The target was a bacterial glutaredoxin.

Target sequence: MDAQEQIREQITQSPVVLYMKGSPAMPQCGFSSTAVQLLRACGVREFVSVNVLESPEIRQGIKDFSNWPTIPQLYVKGEFVGGCDIMREMYASGELQQLLGGLGPN

Starting binder sequence: SDEAEAEEALRAAETPEGLGAILVRILERRGLDTPKARVLLRAARLAARGFMPVSLLIEVLRMNGERRLARALRRRWRVVDREYRRAGKKPLQ

The predicted pose of the binder on its target:
Amino acid sequence: MDAQEQIREQITQSPVVLYMKGSPAMPQCGFSSTAVQLLRACGVREFVSVNVLESPEIRQGIKDFSNWPTIPQLYVKGEFVGGCDIMREMYASGELQQLLGGLGPN
Amino acid sequence: SDEAEAEEALRAAETPEGLGAILVRILERRGLDTPKARVLLRAARLAARGFMPVSLLIEVLRMNGERRLARALRRRWRVVDREYRRAGKKPLQ
């Protein structure tokens, strides 16, 4: 299965999917750690995460898929929302909280 | 052309934040409400507030099919960066 097909399946498996460096329990980058913290601050305690350090194909593939050059990347209901900087700005404005209200995997 | 109009508007910018602010105005005038247009506008707003390097904004524009706008932004950014260096200010990011 090529990276683009895999990513399409991943982003539809959960209302909230985060592509990151490391895992939510052990983030490997400050930007990825911040993204996890922002999701938790919005009340999303469980979400699907994909550790791009485990797959160079997915790491490059997600950048090509979203046309966004950096990690982390947030997907909500299958739509690319943004990276760490956008998530931080949305949190400051209240938009992230509104977008994520009541979402998360069971 | 859209590139020429963008270059003219961007000439007013003397700071990295100014480049972002003018780009916000350009994108808002298009009136598009697609997911990519919203991400581009948000990125430009981050740059206008000093939260995103202009070099990253240029790359985001290119990756999203805004090659003419990215070229216009890069051309003016080089001027602003050169003036910052000449004045002894921090290099632009």
């Amino acid at each position: 299965m090529d990276a683009q097909e895999q990513i399409r399946e991943q982003i539809t498996q959960s209302p909230v999917v985060l592509y990151m460096k490391g895992s939510p329990a052990m983030p490997q980058c400050g930007f990825s750690s911040t993204a996890v913290q922002l999701l938790r601050a919005c009340g999303v305690r469980e979400f699907v995460s994909v550790n791009v350090l485990e797959s160079p194909e997915i790491r490059q593939g997600i950048k090509d898929f979203s046309n966004w050059p950096t990690i982390p990347q947030l997907y909500v209901k299958g739509e690319f929302v943004g990276g760490c900087d956008i998530m931080r700005e949305m949190y400051a404005s209240g938009e992230l909280q509104q977008l994520l209200g009541g979402l998360g995997p069971n | 052309s859209d590139e020429a109009e963008a270059e003219e508007a961007l000439r007013a910018a003397e700071t990295p934040e100014g480049l972002g602010a003018i780009l916000v105005r350009i994108l808002e005038r298009r009136g598009l409400d697609t997911p990519k247009a919203r991400v581009l506008l948000r990125a430009a707003r981050l740059a206008a507030r000093g939260f995103m390097p202009v070099s990253l904004l240029i790359e985001v524009l290119r990756m999203n099919g805004e090659r003419r706008l990215a070229r216009a932004l890069r051309r003016r950014w080089r001027v602003v960066d050169r003036e910052y260096r000449r004045a002894g200010k921090k290099p632009l990011q």

Every structure and every effect on binding described here was predicted by computation, not measured.

## Mutant V39D

V39D left predicted binding essentially unchanged, and the starting design remained the parent. Val39, in the binder's third helix, had packed against the target's Trp68 and Phe80, whereas aspartate made no lasting contact. Binder Leu56 meanwhile settled against target Pro69, which may have offset the loss.

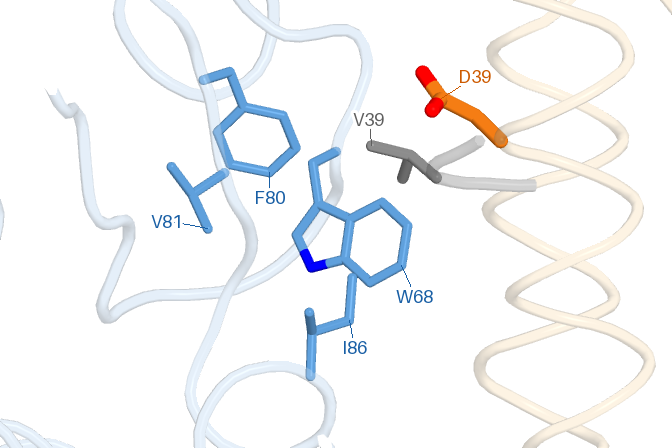
V39D is shown with Trp68, Phe80, Val81 and Ile86, with the old side chain gray, the new one orange and target residues blue. Throughout, dashed lines are the polar contacts of just the one model drawn; the discussion ignores those that don't recur across predictions.

## Mutant L10F

The L10F mutant was a better predicted binder and became the parent. Position 10 lay in the binder's first helix, where neither leucine nor phenylalanine made steady contact with the target. The interface contacts therefore did not explain the gain.

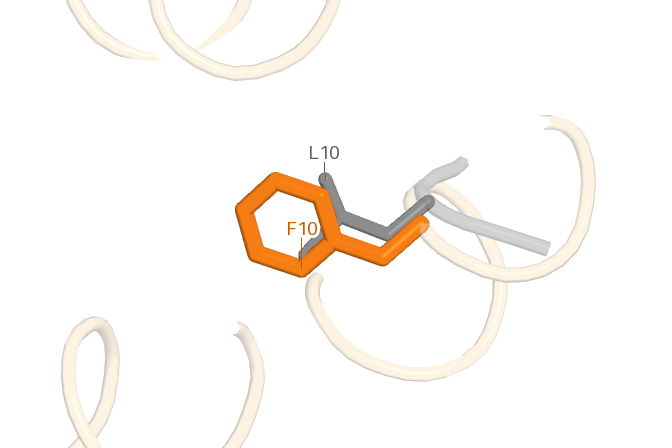
L10F is shown with no target residue near enough to draw.

## Mutant V60T

V60T was predicted to be deleterious and was dropped. Val60, in the binder's fourth helix, had rested on target Trp68 and Pro69, and the mutant could not be placed reliably. Threonine has nearly the shape of valine but exchanges a methyl group for a hydroxyl, which probably suited these nonpolar rings less well.

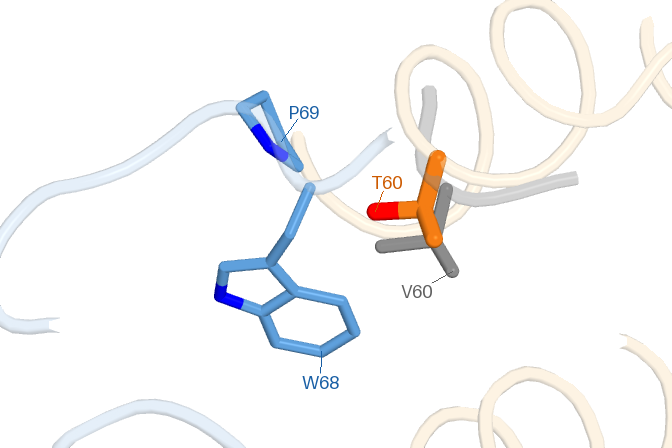
V60T is shown with target Trp68 and Pro69.

## Mutant R42D

R42D caused a large predicted loss and was rejected. From the binder's third helix, Arg42 had packed against target Ile86 and Met90 and formed a salt bridge with Glu95. The mutant had no dependable binding mode. Aspartate presumably lacked the reach for this packing and brought a negative charge toward an acidic surface.

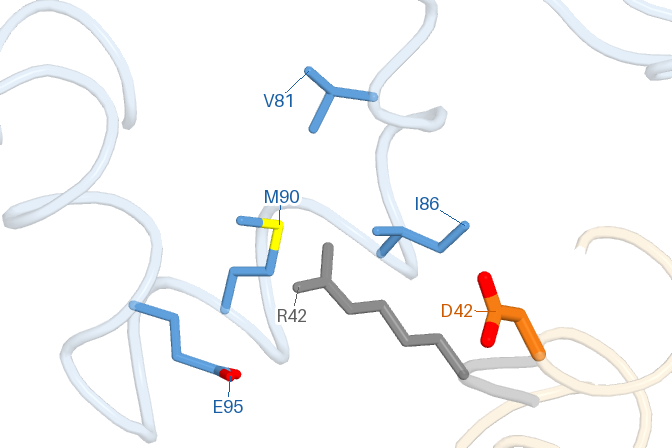
R42D is shown with target Val81, Ile86, Met90 and Glu95.

## Mutant L56Q

Predicted binding was reduced by L56Q, so the parent was retained. Leu56, in the binder's fourth helix, had only grazed target Pro69, Thr70 and Asp85, yet with glutamine the model of the complex became uncertain. A polar amide may have been a poor substitute for even this light nonpolar contact.

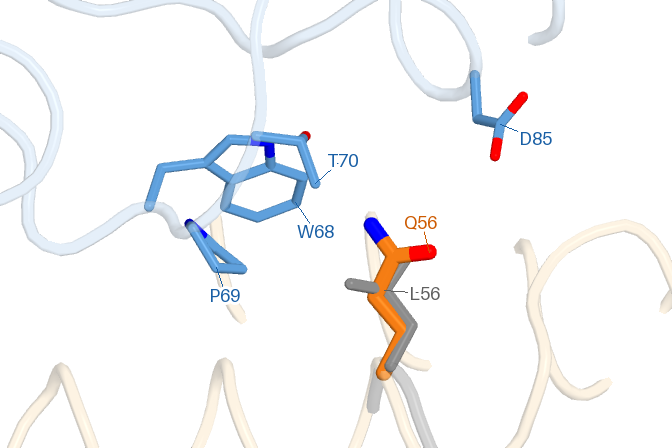
L56Q is shown with target Trp68, Pro69, Thr70 and Asp85.

## Mutant M63A

M63A was predicted to destabilize the complex severely and was discarded. Met63, in the binder's fourth helix, had lain against the target's Lys63, Asn67, Trp68 and Pro69. No reliable arrangement emerged with alanine, whose methyl group was probably too short to cover this stretch of the target.

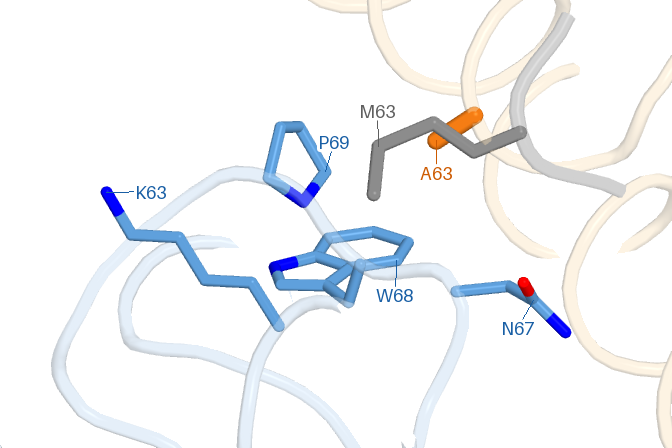
M63A is shown with target Lys63, Asn67, Trp68 and Pro69.

## Mutant N64Y

The N64Y mutant was a much poorer predicted binder and was not kept. Asn64, in the binder's fourth helix, had packed against target Asn67 and hydrogen-bonded to its backbone. With tyrosine, the binder's position was uncertain. The bulky ring may have been hard to accommodate so close to the target's main chain.

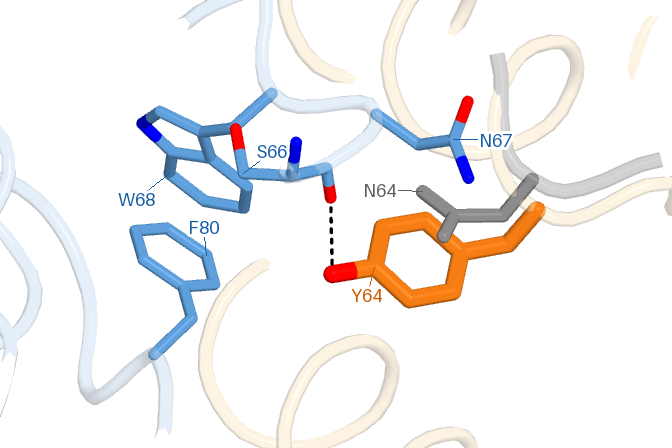
N64Y is shown with target Ser66, Asn67, Trp68 and Phe80.

## Mutant R42F

R42F reduced predicted binding and was set aside, although it cost less than aspartate had. The mutant could not be docked with certainty. Phenylalanine might have replaced some of arginine's packing on target Ile86 and Met90, but it could neither form the salt bridge to Glu95 nor donate side-chain hydrogen bonds.

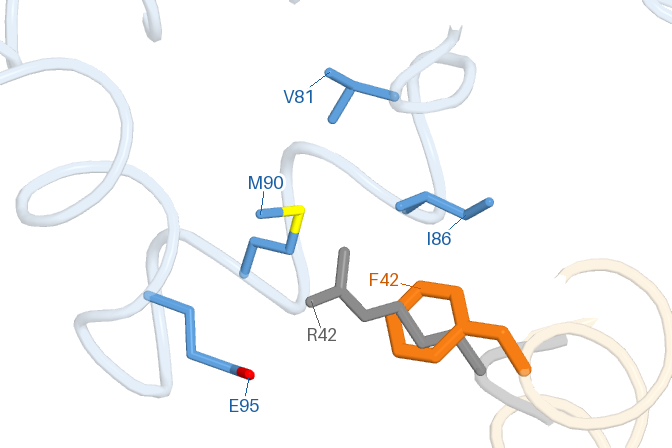
R42F is shown with target Val81, Ile86, Met90 and Glu95.

## Mutant V39S

V39S gave a predicted loss, and the parent stayed. No well-defined complex took the place of the one in which valine packed on target Trp68 and Phe80. Lost nonpolar contact was an incomplete explanation, since aspartate had given up the same packing without penalty, albeit in the starting design. The contacts left this difference unresolved.

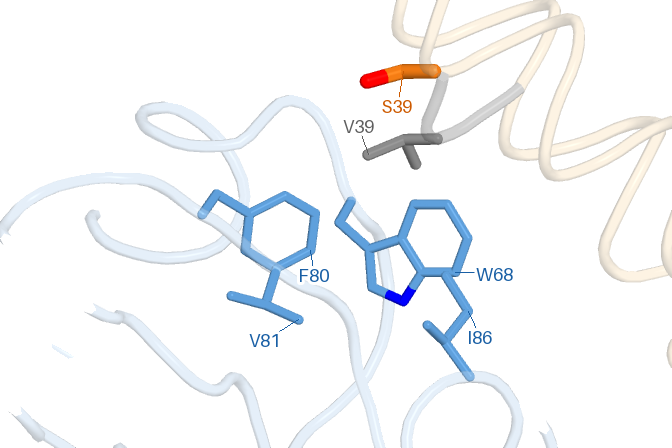
V39S is shown with target Trp68, Phe80, Val81 and Ile86.

## Mutant L46Y/M63K

Together, L46Y and M63K were predicted to be neutral, and neither was carried forward. Leu46, in the binder's third helix, had packed on target Asp85, Ile86 and Glu89; tyrosine kept Ile86 and hydrogen-bonded to the Val81 backbone. The binder's new Lys63 gave up methionine's contacts with Trp68 and Pro69, but still packed on target Lys63 and Asn67 and formed a salt bridge with target Asp64.

The binder also shifted. Its Arg49 paired with target Glu95, Phe51 met Glu89 and Met52 met Ile86, while its Val39 left Phe80 and its Arg42 left Met90 and Glu95. Gains and losses apparently balanced, and the two mutations could not be judged separately.

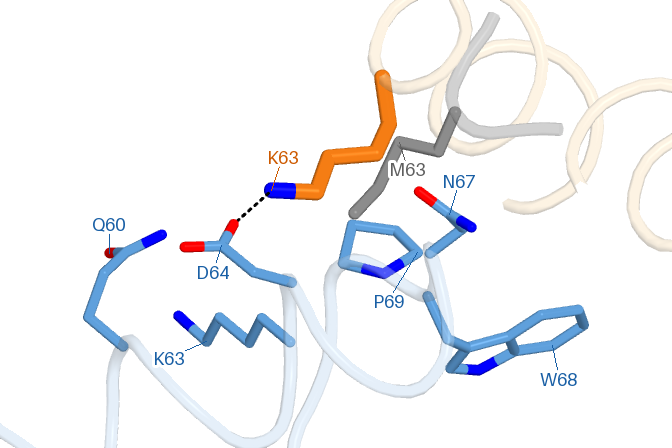
M63K is shown with target Gln60, Lys63, Asp64, Asn67, Trp68 and Pro69.

## Mutant L56A

L56A sharply reduced predicted binding and was rejected. The mutant had no trustworthy placement on the target. Although leucine had only brushed target Pro69, Thr70 and Asp85, shortening it was more damaging than making it polar, which suggested that side-chain volume mattered here.

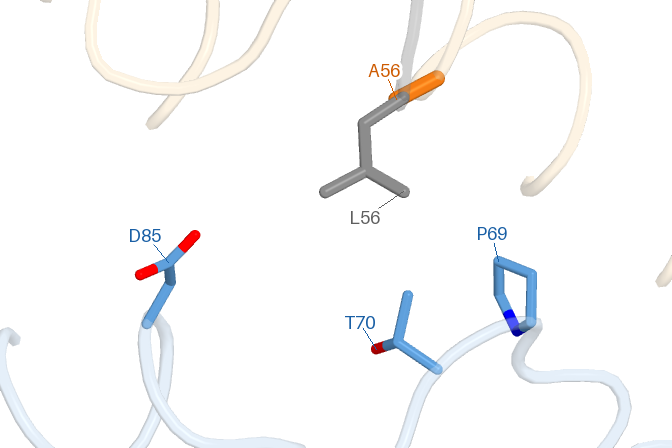
L56A is shown with target Pro69, Thr70 and Asp85.

## Mutant L56F

L56F produced a large predicted gain, and this mutant, carrying L10F as well, became the parent. Where leucine had made only glancing contact, phenylalanine packed against target Trp68, Pro69 and Thr70. Its broad ring probably filled space that leucine had left open, and aromatic rings pair well with both tryptophan and proline. This reading also fitted the results with glutamine and alanine. Elsewhere, binder Pro35 gained contact with target Glu79, and binder Met63 lost contact with target Lys63.

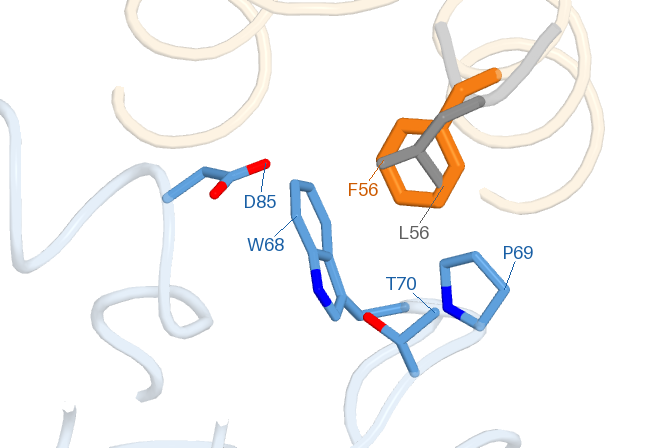
L56F is shown with target Trp68, Pro69, Thr70 and Asp85.

## Mutant L23A

Predicted binding was about the same with L23A, which was not adopted. Neither side chain at this position in the binder's second helix engaged the target steadily, so the truncation removed no lasting interface contact.

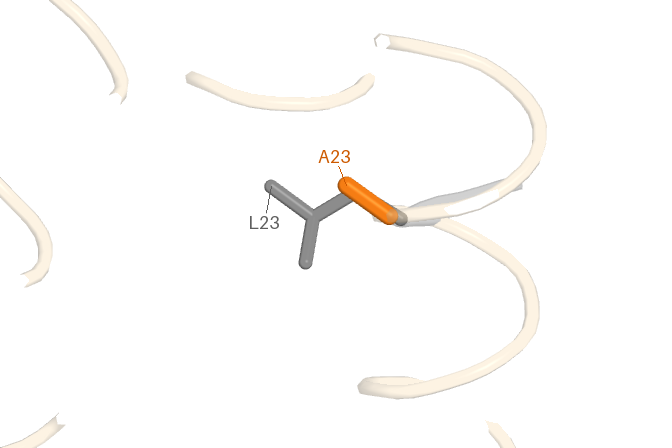
L23A is shown with no target residue close enough to draw.

## Mutant L46I

L46I was predicted to be neutral, and the parent was kept. Isoleucine packed against target Asp85, Ile86 and Glu89 just as leucine had. The site seemed indifferent to where the side chain branched.

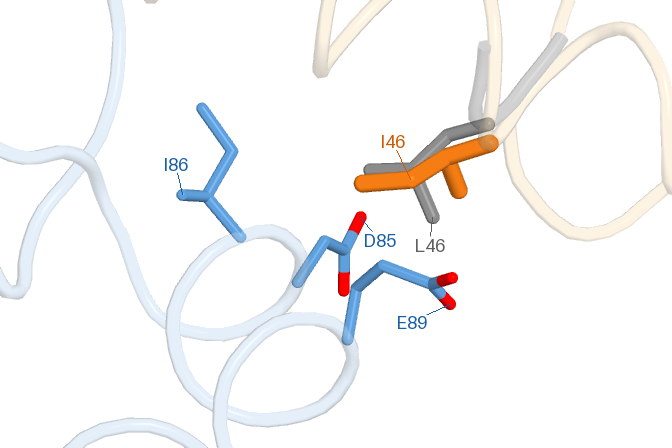
L46I is shown with target Asp85, Ile86 and Glu89.

## Mutant L46A/N64E

The combination of L46A and N64E improved predicted binding and gave a new parent. Ala46 still packed on target Ile86 and Glu89 but no longer reached Asp85. Glu64 lacked asparagine's hydrogen bond to the target's Asn67 backbone and only skimmed Ser66 and Asn67, so that bond appeared dispensable.

Binder Arg42 exchanged target Met90 and Glu95 for Val81, packing against it and hydrogen-bonding to its backbone. Binder Arg49 gained packing on target Glu89, and binder Pro35 left Glu79. The smaller residue at 46 may have let the third helix settle differently, but neither mutation was tested alone, so the gain belonged to the pair.

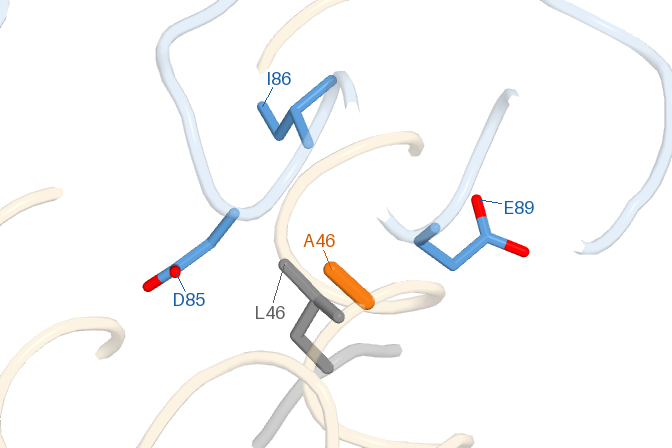
L46A is shown with target Asp85, Ile86 and Glu89.

## Mutant E14D

E14D had no appreciable effect on predicted binding and was not retained. It shortened an acidic side chain in a binder loop that made no steady target contact at this position in either form. Binder Pro35 regained contact with target Glu79, without evident benefit.

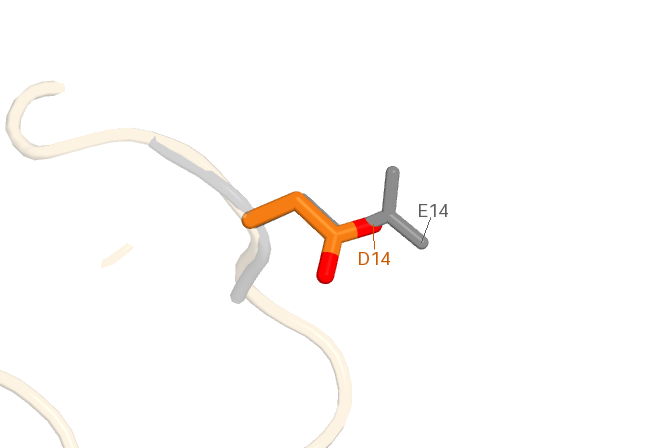
E14D is shown with no target residue within drawing range.

## Mutant R42Y/R49G

R42Y and R49G together were predicted to be strongly deleterious and were discarded. Arg42 had packed on target Val81 and Ile86 and bonded to the Val81 backbone, while Arg49, farther along the same helix, had packed against Glu89 and formed a salt bridge with it. No credible complex was obtained. The mutant lost both positive charges facing an acidic surface, and glycine may also have weakened the helix, but the damage could not be apportioned.

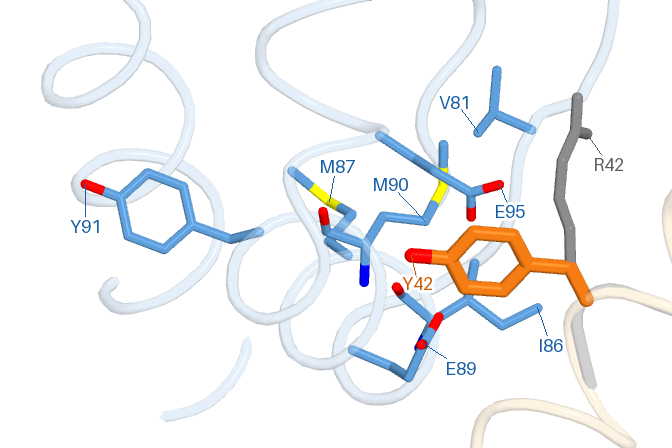
R42Y, laid onto the parent's pose, is shown with target residues including Val81, Ile86, Glu89, Met90 and Glu95.

## Mutant A12S

A12S left predicted binding essentially unchanged, and the parent stood. Neither alanine nor serine at this site in the binder's first helix held any contact with the target. Binder Pro35 again touched target Glu79 to no clear effect.

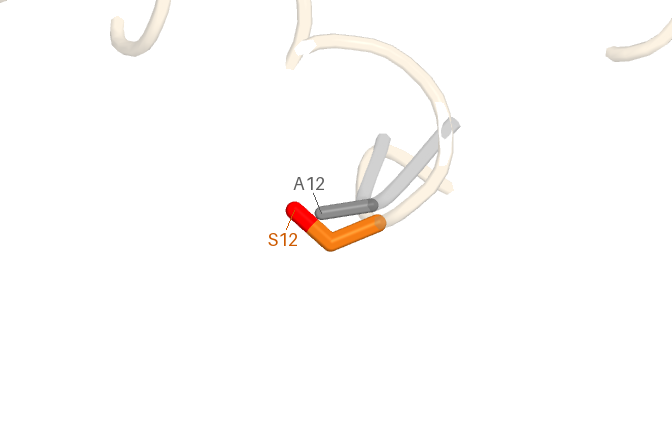
A12S is shown with no target residue near enough to include.

## Mutant R42V

With R42V came a large predicted loss, and the mutation was rejected. The binder's placement became unreliable. Valine could not supply arginine's side-chain hydrogen bond to the target's Val81 backbone and was probably too short to reproduce its packing on Val81 and Ile86. Like the other replacements here, it lacked arginine's combination of reach and positive charge.

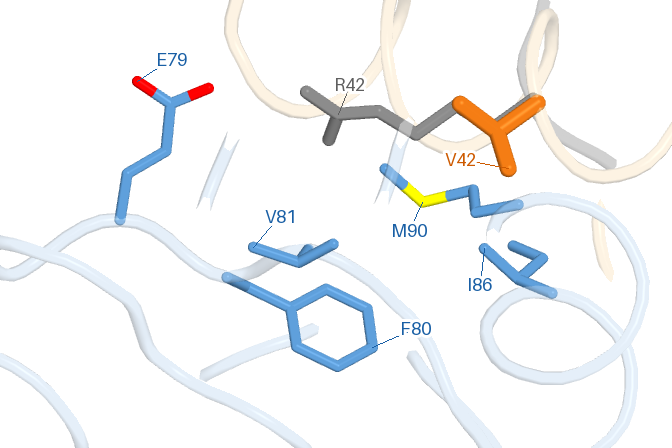
R42V, laid onto the parent's pose, is shown with target Glu79, Phe80, Val81, Ile86 and Met90.

## What the predictions favored

The best design carried L10F, L46A, L56F and N64E. It was a far better predicted binder than the starting design, with a confidently modelled interface.

Final binder sequence: SDEAEAEEAFRAAETPEGLGAILVRILERRGLDTPKARVLLRAARAAARGFMPVSFLIEVLRMEGERRLARALRRRWRVVDREYRRAGKKPLQ

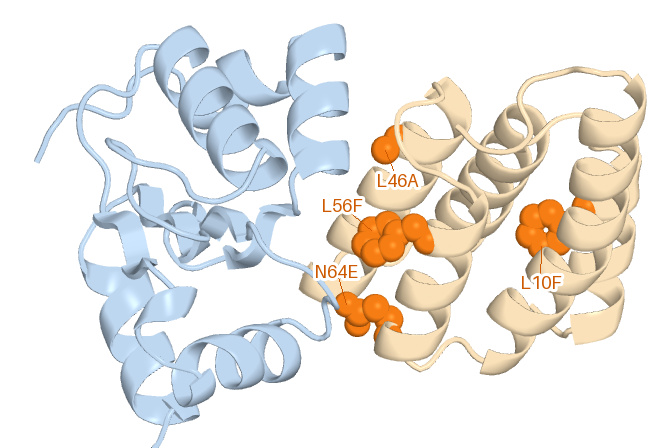
The final complex is shown with the target pale blue, the binder pale orange and the side chains that differ from the start as orange spheres.

The predictions favored nonpolar cover for the target's Trp68 and Pro69 loop. An aromatic ring at binder position 56 gave the largest gain, supported by valine at 60 and a long side chain at 63. Binder Val39 and Met52 also met Trp68, and Glu59 lay against Pro69.

On the neighboring, acidic surface, the predictions favored arginine, above all at binder position 42, where it engaged target Val81 and Ile86. Binder Arg38 and Arg49 paired with target Glu79 and Glu89, and Phe51 packed on Arg88, Glu89 and Ala92, although none was tested alone. Position 46 was permissive, accepting isoleucine and, alongside Glu64, alanine. Phe10 helped for reasons the contacts did not reveal.

The changes to avoid, according to the predictions, were replacement of Arg42, a small or polar residue at 56, threonine at 60, alanine at 63, tyrosine at 64 and serine at 39.